The target is a pentapeptide repeat-containing protein from Cyanophyceae.

Target sequence: MTGVEGLWPHNLSPNRLAVLERKLVLWLQKQPLPADIHEMALHYKTHEDLQLLTQKAASQGCHFSDLQTKVQAIISAKTDNFLELTEIAGLNPLEDFAEARLLGANLRGLILSGAKLTNAYLRGADLSDIDLTNADLKNINLGGADLSGALLSDADLSGADLHRVSLALANLSGSNLTNANLEDANLSNCNLSNANLSGACLKNADLYQAGLALTNLTGVDFTGANVKEARLWHDAGISENVKADLIKRGAIFDEKIEKIKRD

Starting binder: EKSFEELFEEALDEEDEEDEDFEEDYEDFLELLKSASDESDDFKLSPELEKEAREFVKFLNKQEKKGNNTYEYREKFIKKIRKKRK

Co-folded model of the target and the binder:
């Protein structure tokens, strides 16, 4: 499909497309358009929604010429770096991408600490080694994304869709993962100390050598999870039956290890 | 270490369960293909290429469940499909 209503050409990288779409949506929210069109701009979910939004705006006499300079600058940029493209677009990368479609984006190694990405759509994205410390990631859709080595300490991932995600070696210390879907996720060697996992689904997740000290595990579904050498200490919400099951499956409860070291 | 091409060929011969999100994943992949295409809004894959694209999405889901990084596989496959459509 061409760019939305012919606003930009085909054959754009995911990063350019994401920045262009977000720029268009935010620009439309500021235009003198009927309230129903502004509501569509606030709640678009698909590329088809964006197509309809722009068609309706055009039918109301909206002229997209004010965007043309920014659109050309993004298209012709000699970089595919997300932060550089957002700067060219005149957007704030920490504030302007909540609810954005970032499908297949390459955000590898970027520094986005404190970013507001609530409800953003990032399936299949590369976020390896990203800094999202203290970020607001509530209800983010990251299914199948790569977050290996990511810095996610104190991030709010409540309600996030993280199925099939890689979080290998990630730092999730102090994060909020309440009600997150981590089914089939790779959490090997990650740091989950002080995280809140209450209500999370960890079915078939790989927790090999994960650090789970001081975590809230109330209501967590561990069905099929690999907990071999996972390290737990002073966790909340684990019944004696669950603890015995996790030990049988190879988890290490550190109070036994700490006692040996002191003796 | 196996290349993308080797891993994908091996996956074509496997019997597997589809992920419950398969159609959503396939539609997302079509959107990436469409955005990477030089063609008009009437983008369509031939039946043969559609079958191959669906197998590729199954392959991606299997690699993700194994914990493998799949990002580069999408770029390689998109390039392959664009070449075949020309």

All structures and binding effects here are predictions, and experiments might show something different.

The first design applies p.Asp28Gln/p.Tyr71Ser to the starting binder, our initial working design. In binder helix 2, Asp28 touches target Leu103, hydrogen-bonds to Tyr121 and forms a salt bridge with Arg123. In helix 4, Tyr71 hydrogen-bonds to the target's Gly104 backbone and lies against Ala105, Asn106, Ala125 and Asp126. Following these mutations, the binder is predicted to bind far less tightly. It cannot be placed reliably, perhaps because it loses both a charge pair and a well-seated ring.

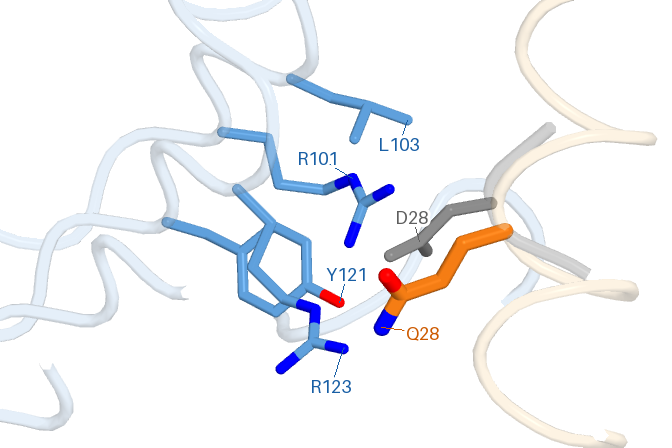
The p.Asp28Gln mutation is overlaid on the earlier pose, with the old side chain gray, the new one orange, and target Arg101, Leu103, Tyr121 and Arg123 blue. Dashes in these pictures mark polar contacts in a single prediction; only those that persist from model to model count as bonds in the text.

In p.Lys34Tyr/p.Tyr71Gly, a helix 2 lysine with no steady partner changes along with that same tyrosine. The modelled variant seems a much weaker binder. Its position is uncertain, but glycine would presumably leave the tyrosine's patch uncovered.

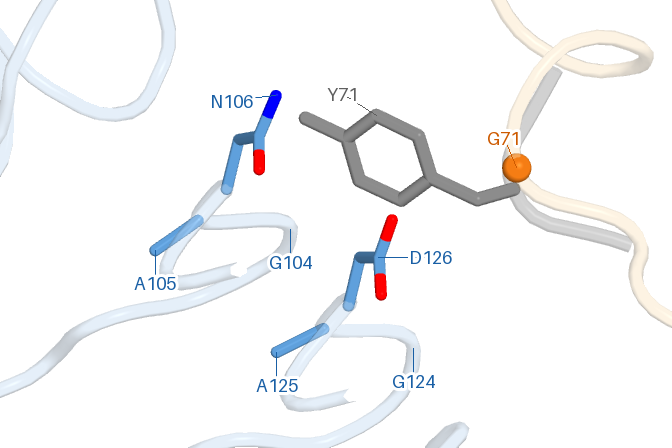
The p.Tyr71Gly mutation is overlaid on the earlier pose beside target Gly104, Asn106 and Asp126.

Next, p.Asp41Ser/p.Lys65Tyr replaces a loop aspartate touching target Met1 and a helix 3 lysine lying against target Arg164 and Asp184. The computed outcome is strongly negative for binding. No dependable complex emerges; losing a positive charge near Asp184 may contribute.

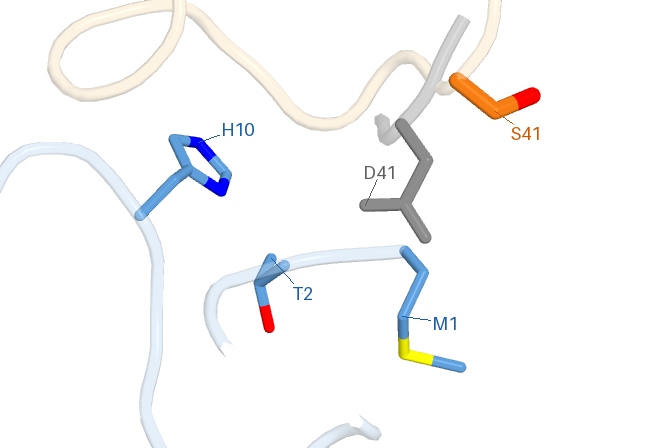
Binder p.Asp41Ser appears with target Met1, Thr2 and His10.

The design p.Asp41Tyr/p.Thr70Val changes the same aspartate and a loop threonine with no steady contact. This binder is expected to hold the target less tightly. Its placement is unresolved, and so is the cause.

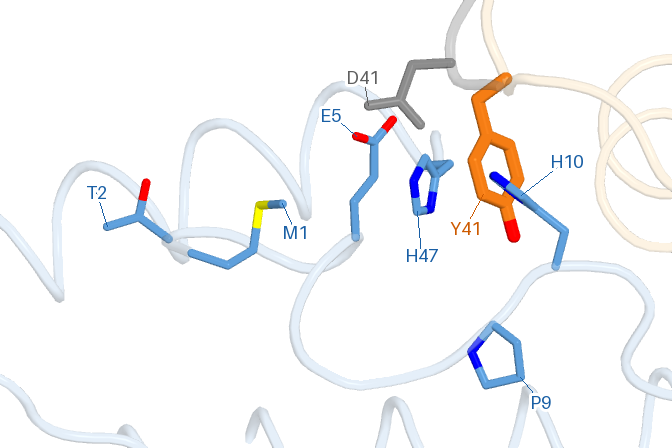
Target Met1, Pro9, His10 and His47 are drawn around p.Asp41Tyr.

With p.Asp19Glu/p.Arg74Thr, the mutations fall on a loop aspartate salt-bridged to target Arg164 and a helix 4 arginine grazing target Gly124. In the model, this looks like a far weaker binder, with no reliable placement. Glutamate keeps the charge, so its extra length or the missing arginine may be responsible.

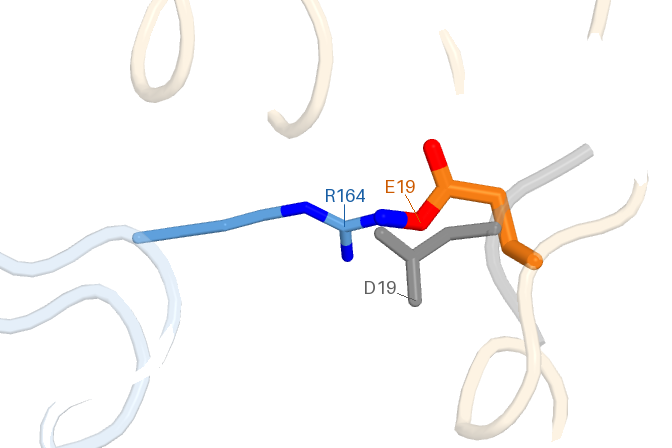
Binder p.Asp19Glu is shown beside target Arg164.

In p.Ala11Ser/p.Asn69Pro, the helix 1 alanine has no steady contact, while the loop asparagine hydrogen-bonds to target Asp146. The computed effect on binding is strongly positive, and this becomes the working design. Ser11 still has no partner, Pro69 only brushes Asp146, and binder Asp21 settles against target Arg123. Proline may stiffen the loop leading to binder Tyr71, although its effect is not isolated.

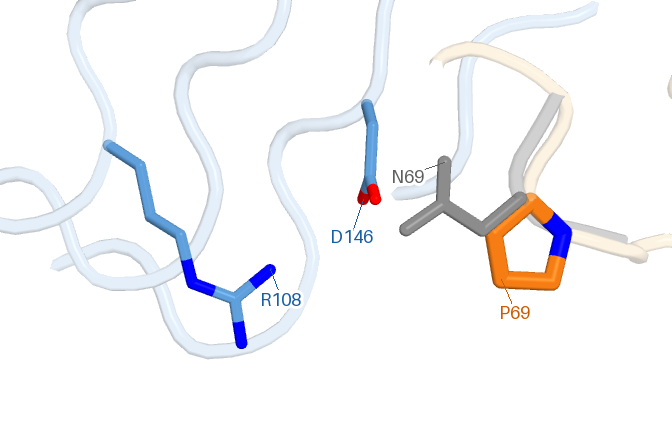
Binder p.Asn69Pro appears with target Arg108 and Asp146.

The pair p.Asn61Lys/p.Tyr71Lys replaces a helix 3 asparagine hydrogen-bonded to target Arg164 and the tyrosine bonded to target Gly104. After these mutations, predicted binding is much looser. No clear arrangement emerges; Lys61 could repel Arg164, and Lys71 lacks the ring's flat surface.

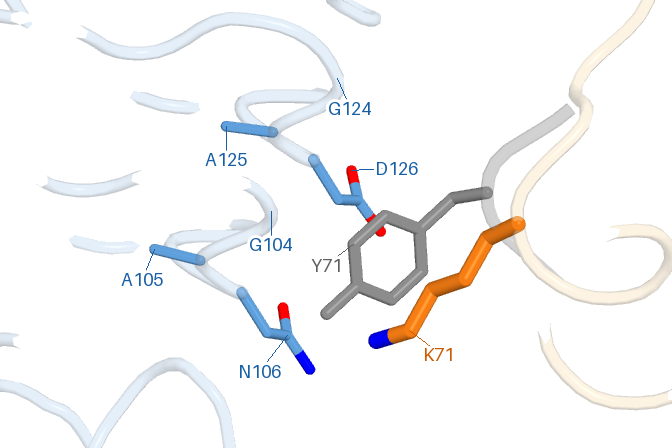
Target Gly104, Asn106 and Asp126 are drawn around p.Tyr71Lys.

Next comes p.Ser35Tyr/p.Gly67Gln. The helix 2 serine bonds backbone to backbone with target Asn11 and Leu12, and the loop glycine skims target Asn186. The modelled variant appears far weaker and has no trustworthy position. Both side chains grow, so crowding is plausible at either site.

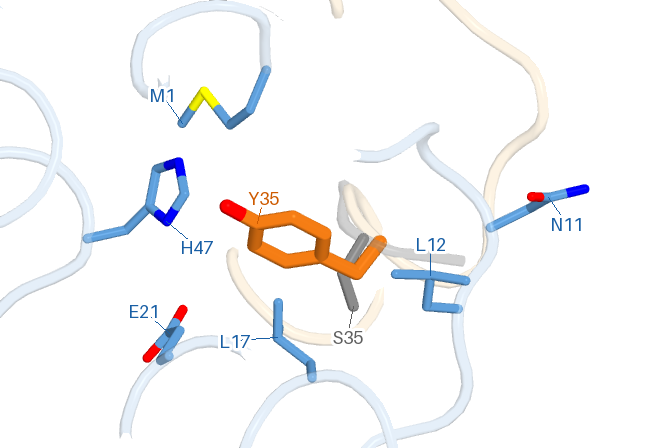
Binder p.Ser35Tyr is shown with target Asn11, Leu12 and Leu17.

The design p.Leu32Val/p.Tyr71Phe shortens a helix 2 leucine resting on target Leu103 and Gly104, and removes the hydroxyl from the tyrosine bonded to Gly104. Against the working design, the computed result is sharply negative, and the geometry is uncertain. Every Tyr71 replacement accompanies a large loss, suggesting that its hydrogen bond matters, though a second mutation is always present.

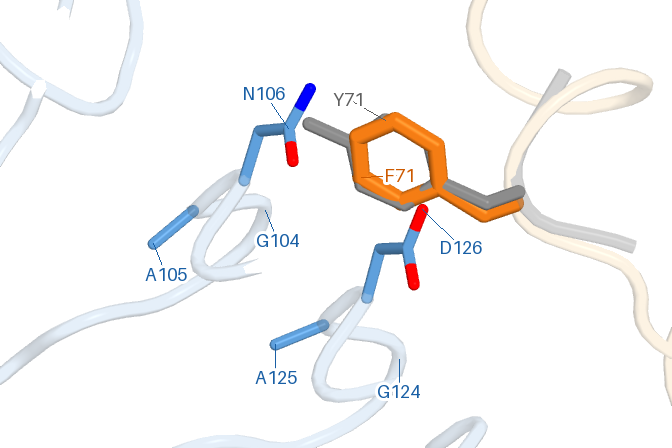
Binder p.Tyr71Phe appears with target Gly104, Ala105 and Ala125.

In p.Ser35Ala/p.Asn61Val, the serine beside target Asn11 and Leu12 and the asparagine bonded to target Arg164 both become nonpolar. The binder is now predicted to bind more tightly, and both mutations enter the working design. Ala35 keeps the backbone bonds and adds contact with target Leu17, Val61 leans on Arg164, and binder Arg74 gains a hydrogen bond to the target's Gly124 backbone. Small hydrophobic groups probably suit the leucine and the hydrocarbon part of Arg164.

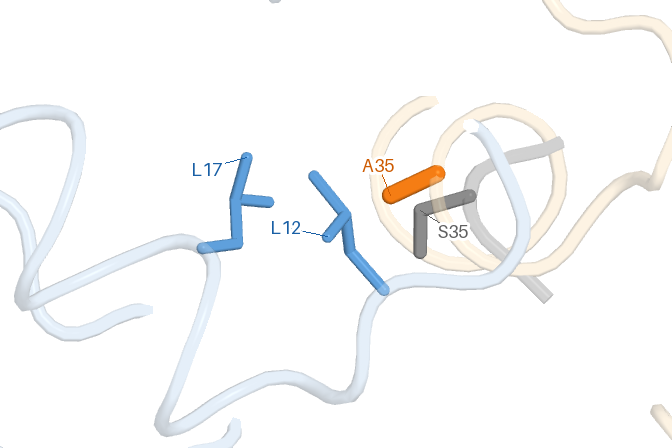
Target Leu12 and Leu17 are drawn beside p.Ser35Ala.

The pair p.Val61Tyr/p.Thr70Tyr replaces that valine on target Arg164 and the loop threonine, now just reaching target Gly144. Modelled in complex, the variant seems a weaker binder. The tyrosines keep the same partners, while binder Asp28 loses salt bridges to target Arg101 and Arg123. The added bulk may shift the binder.

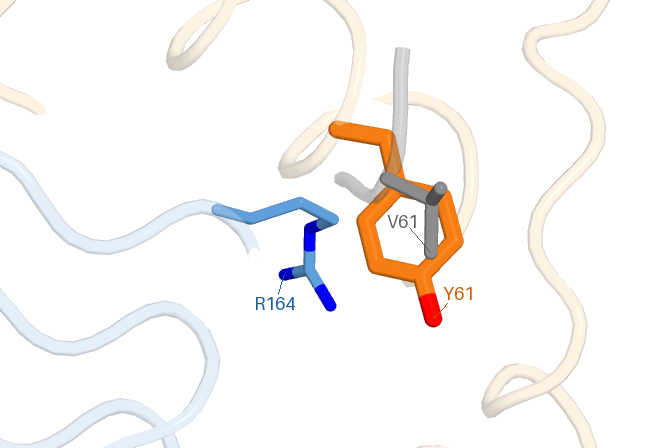
Binder p.Val61Tyr is shown with target Arg164.

With p.Ser40Asn/p.Asp41His, two loop residues change: the serine lightly touches target His10 and His47, and the aspartate grazes target Gln51. The computed outcome is about flat, so the working design stays. Asn40 hydrogen-bonds to the backbone of target Trp8 and Pro9, and His41 rests against Trp8. These additions may only repay the cost of ordering a loop and displacing water.

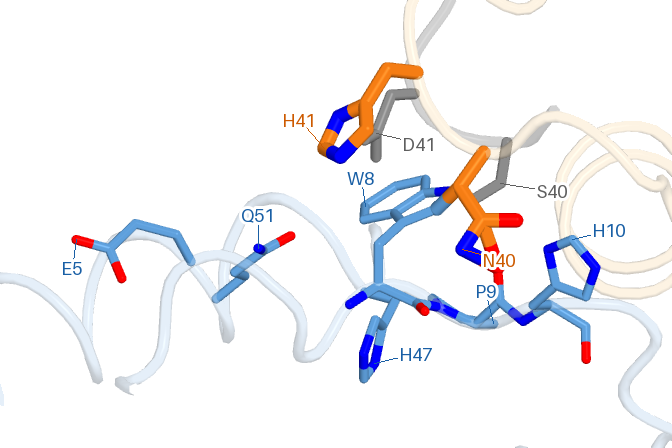
Binder p.Ser40Asn/p.Asp41His appears with target Trp8, Pro9, His10 and Gln51.

The design p.Asp41Ser/p.Arg74Trp changes the aspartate near target Gln51 and the arginine bonded to target Gly124. With these mutations, the expected grip is far weaker. The new contacts cannot be assigned, but a rigid tryptophan may be unable to reach the backbone as arginine does.

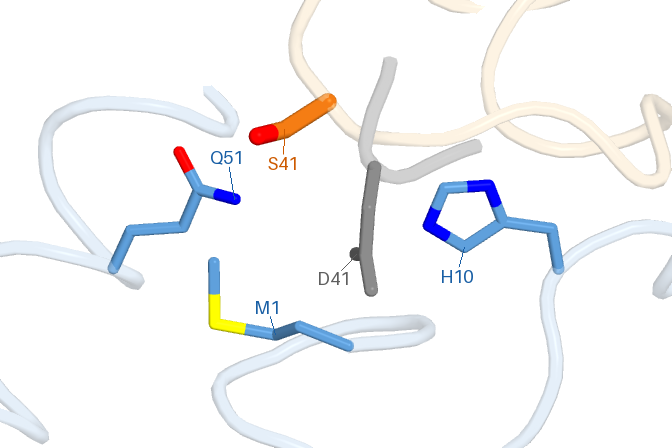
Target Met1, His10 and Gln51 are drawn around p.Asp41Ser.

In p.Glu24Gln/p.Asp38Glu, the helix 2 glutamate hydrogen-bonds to target Tyr121 and pairs with Arg123, while the loop aspartate shares a backbone hydrogen bond with target His10. The modelled variant appears to be a stronger binder and becomes the working design. Gln24 keeps the Tyr121 bond, Glu38 brushes target Asn11, and binder Asp19 gains contacts with target His163 and Arg164. Binder positions 24 and 28 both lose salt bridges to Arg123, so the contacts do not fully explain the gain. Less crowding of negative charge on helix 2 might help.

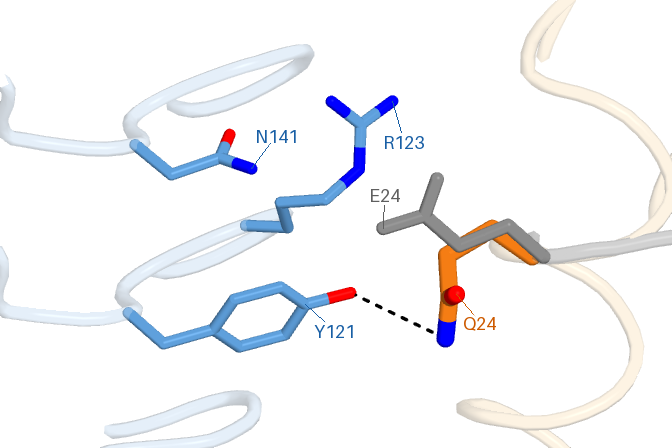
Binder p.Glu24Gln is shown with target Tyr121, Arg123 and Asn141.

The pair p.Asp19Thr/p.Arg74Tyr replaces the aspartate engaging target His163 and Arg164 and the arginine bonded to target Gly124. The computed change is strongly unfavorable, with no convincing bound arrangement. Threonine cannot form the salt bridge and tyrosine may miss the backbone bond; either could account for the loss.

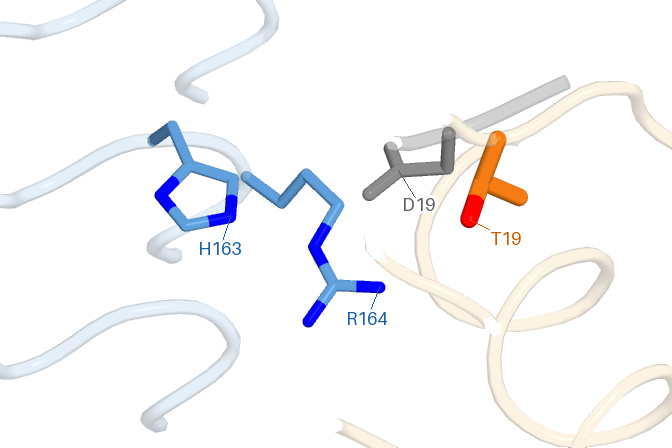
Binder p.Asp19Thr appears with target His163 and Arg164.

In p.Asp28Glu/p.Glu64His, the aspartate contacts target Arg101, Leu103 and Tyr121, and the helix 3 glutamate touches target Gly144 and pairs with Arg164. Following these mutations, the binder is predicted to bind less tightly. Glu28 trades Arg101 for target Arg123, and His64 meets target Asp146 and the Arg164 backbone. Binder positions 19 and 64 lose their salt bridges to Arg164, which a new one from binder Asp21 apparently does not offset.

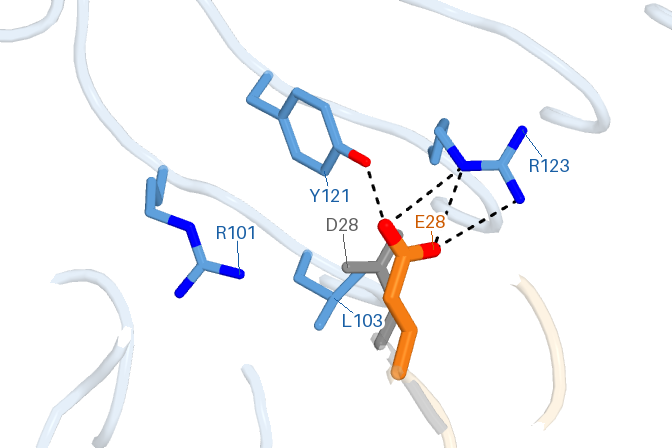
Target Arg101, Leu103, Tyr121 and Arg123 are drawn around p.Asp28Glu.

The best design overall carries p.Ala11Ser/p.Glu24Gln/p.Ser35Ala/p.Asp38Glu/p.Asn61Val/p.Asn69Pro. Its interface is modelled with confidence, and it is predicted to bind far better than the start.

Final binder: EKSFEELFEESLDEEDEEDEDFEQDYEDFLELLKAASEESDDFKLSPELEKEAREFVKFLVKQEKKGNPTYEYREKFIKKIRKKRK

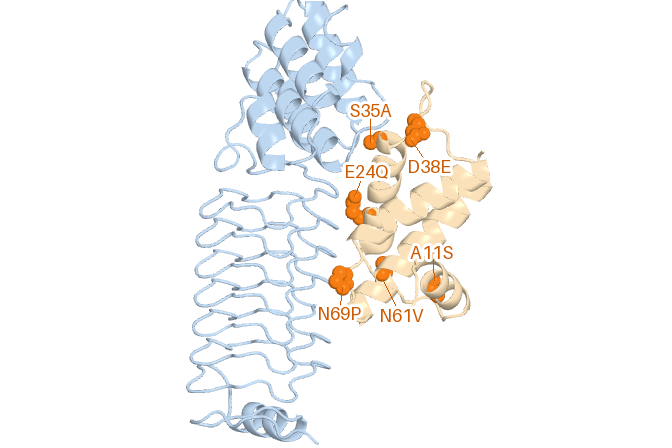
The final complex shows the target in pale blue, the binder in pale orange and the mutated side chains as orange spheres.

The predictions favor a binder that meets this target's arginines with acidic side chains: Asp19, Asp25 and Glu64 for Arg164, Asp21 and Asp25 for Arg123, and Asp28 for Arg101. A neutral hydrogen-bonding residue suffices at binder position 24. Binder Tyr71 and Arg74 suit the target backbone at Gly104 and Gly124, and binder Leu32 covers target Leu103. Small nonpolar residues are favored at binder positions 35 and 61, as is proline at 69.

The predictions argue against replacing binder Tyr71, Asp19, Asp28 or Arg74, even with similar residues, and against large side chains at 35 or 61. Extra contacts from positions 40 and 41 bring no evident benefit. Because the mutations come in pairs, each single-position preference remains an inference.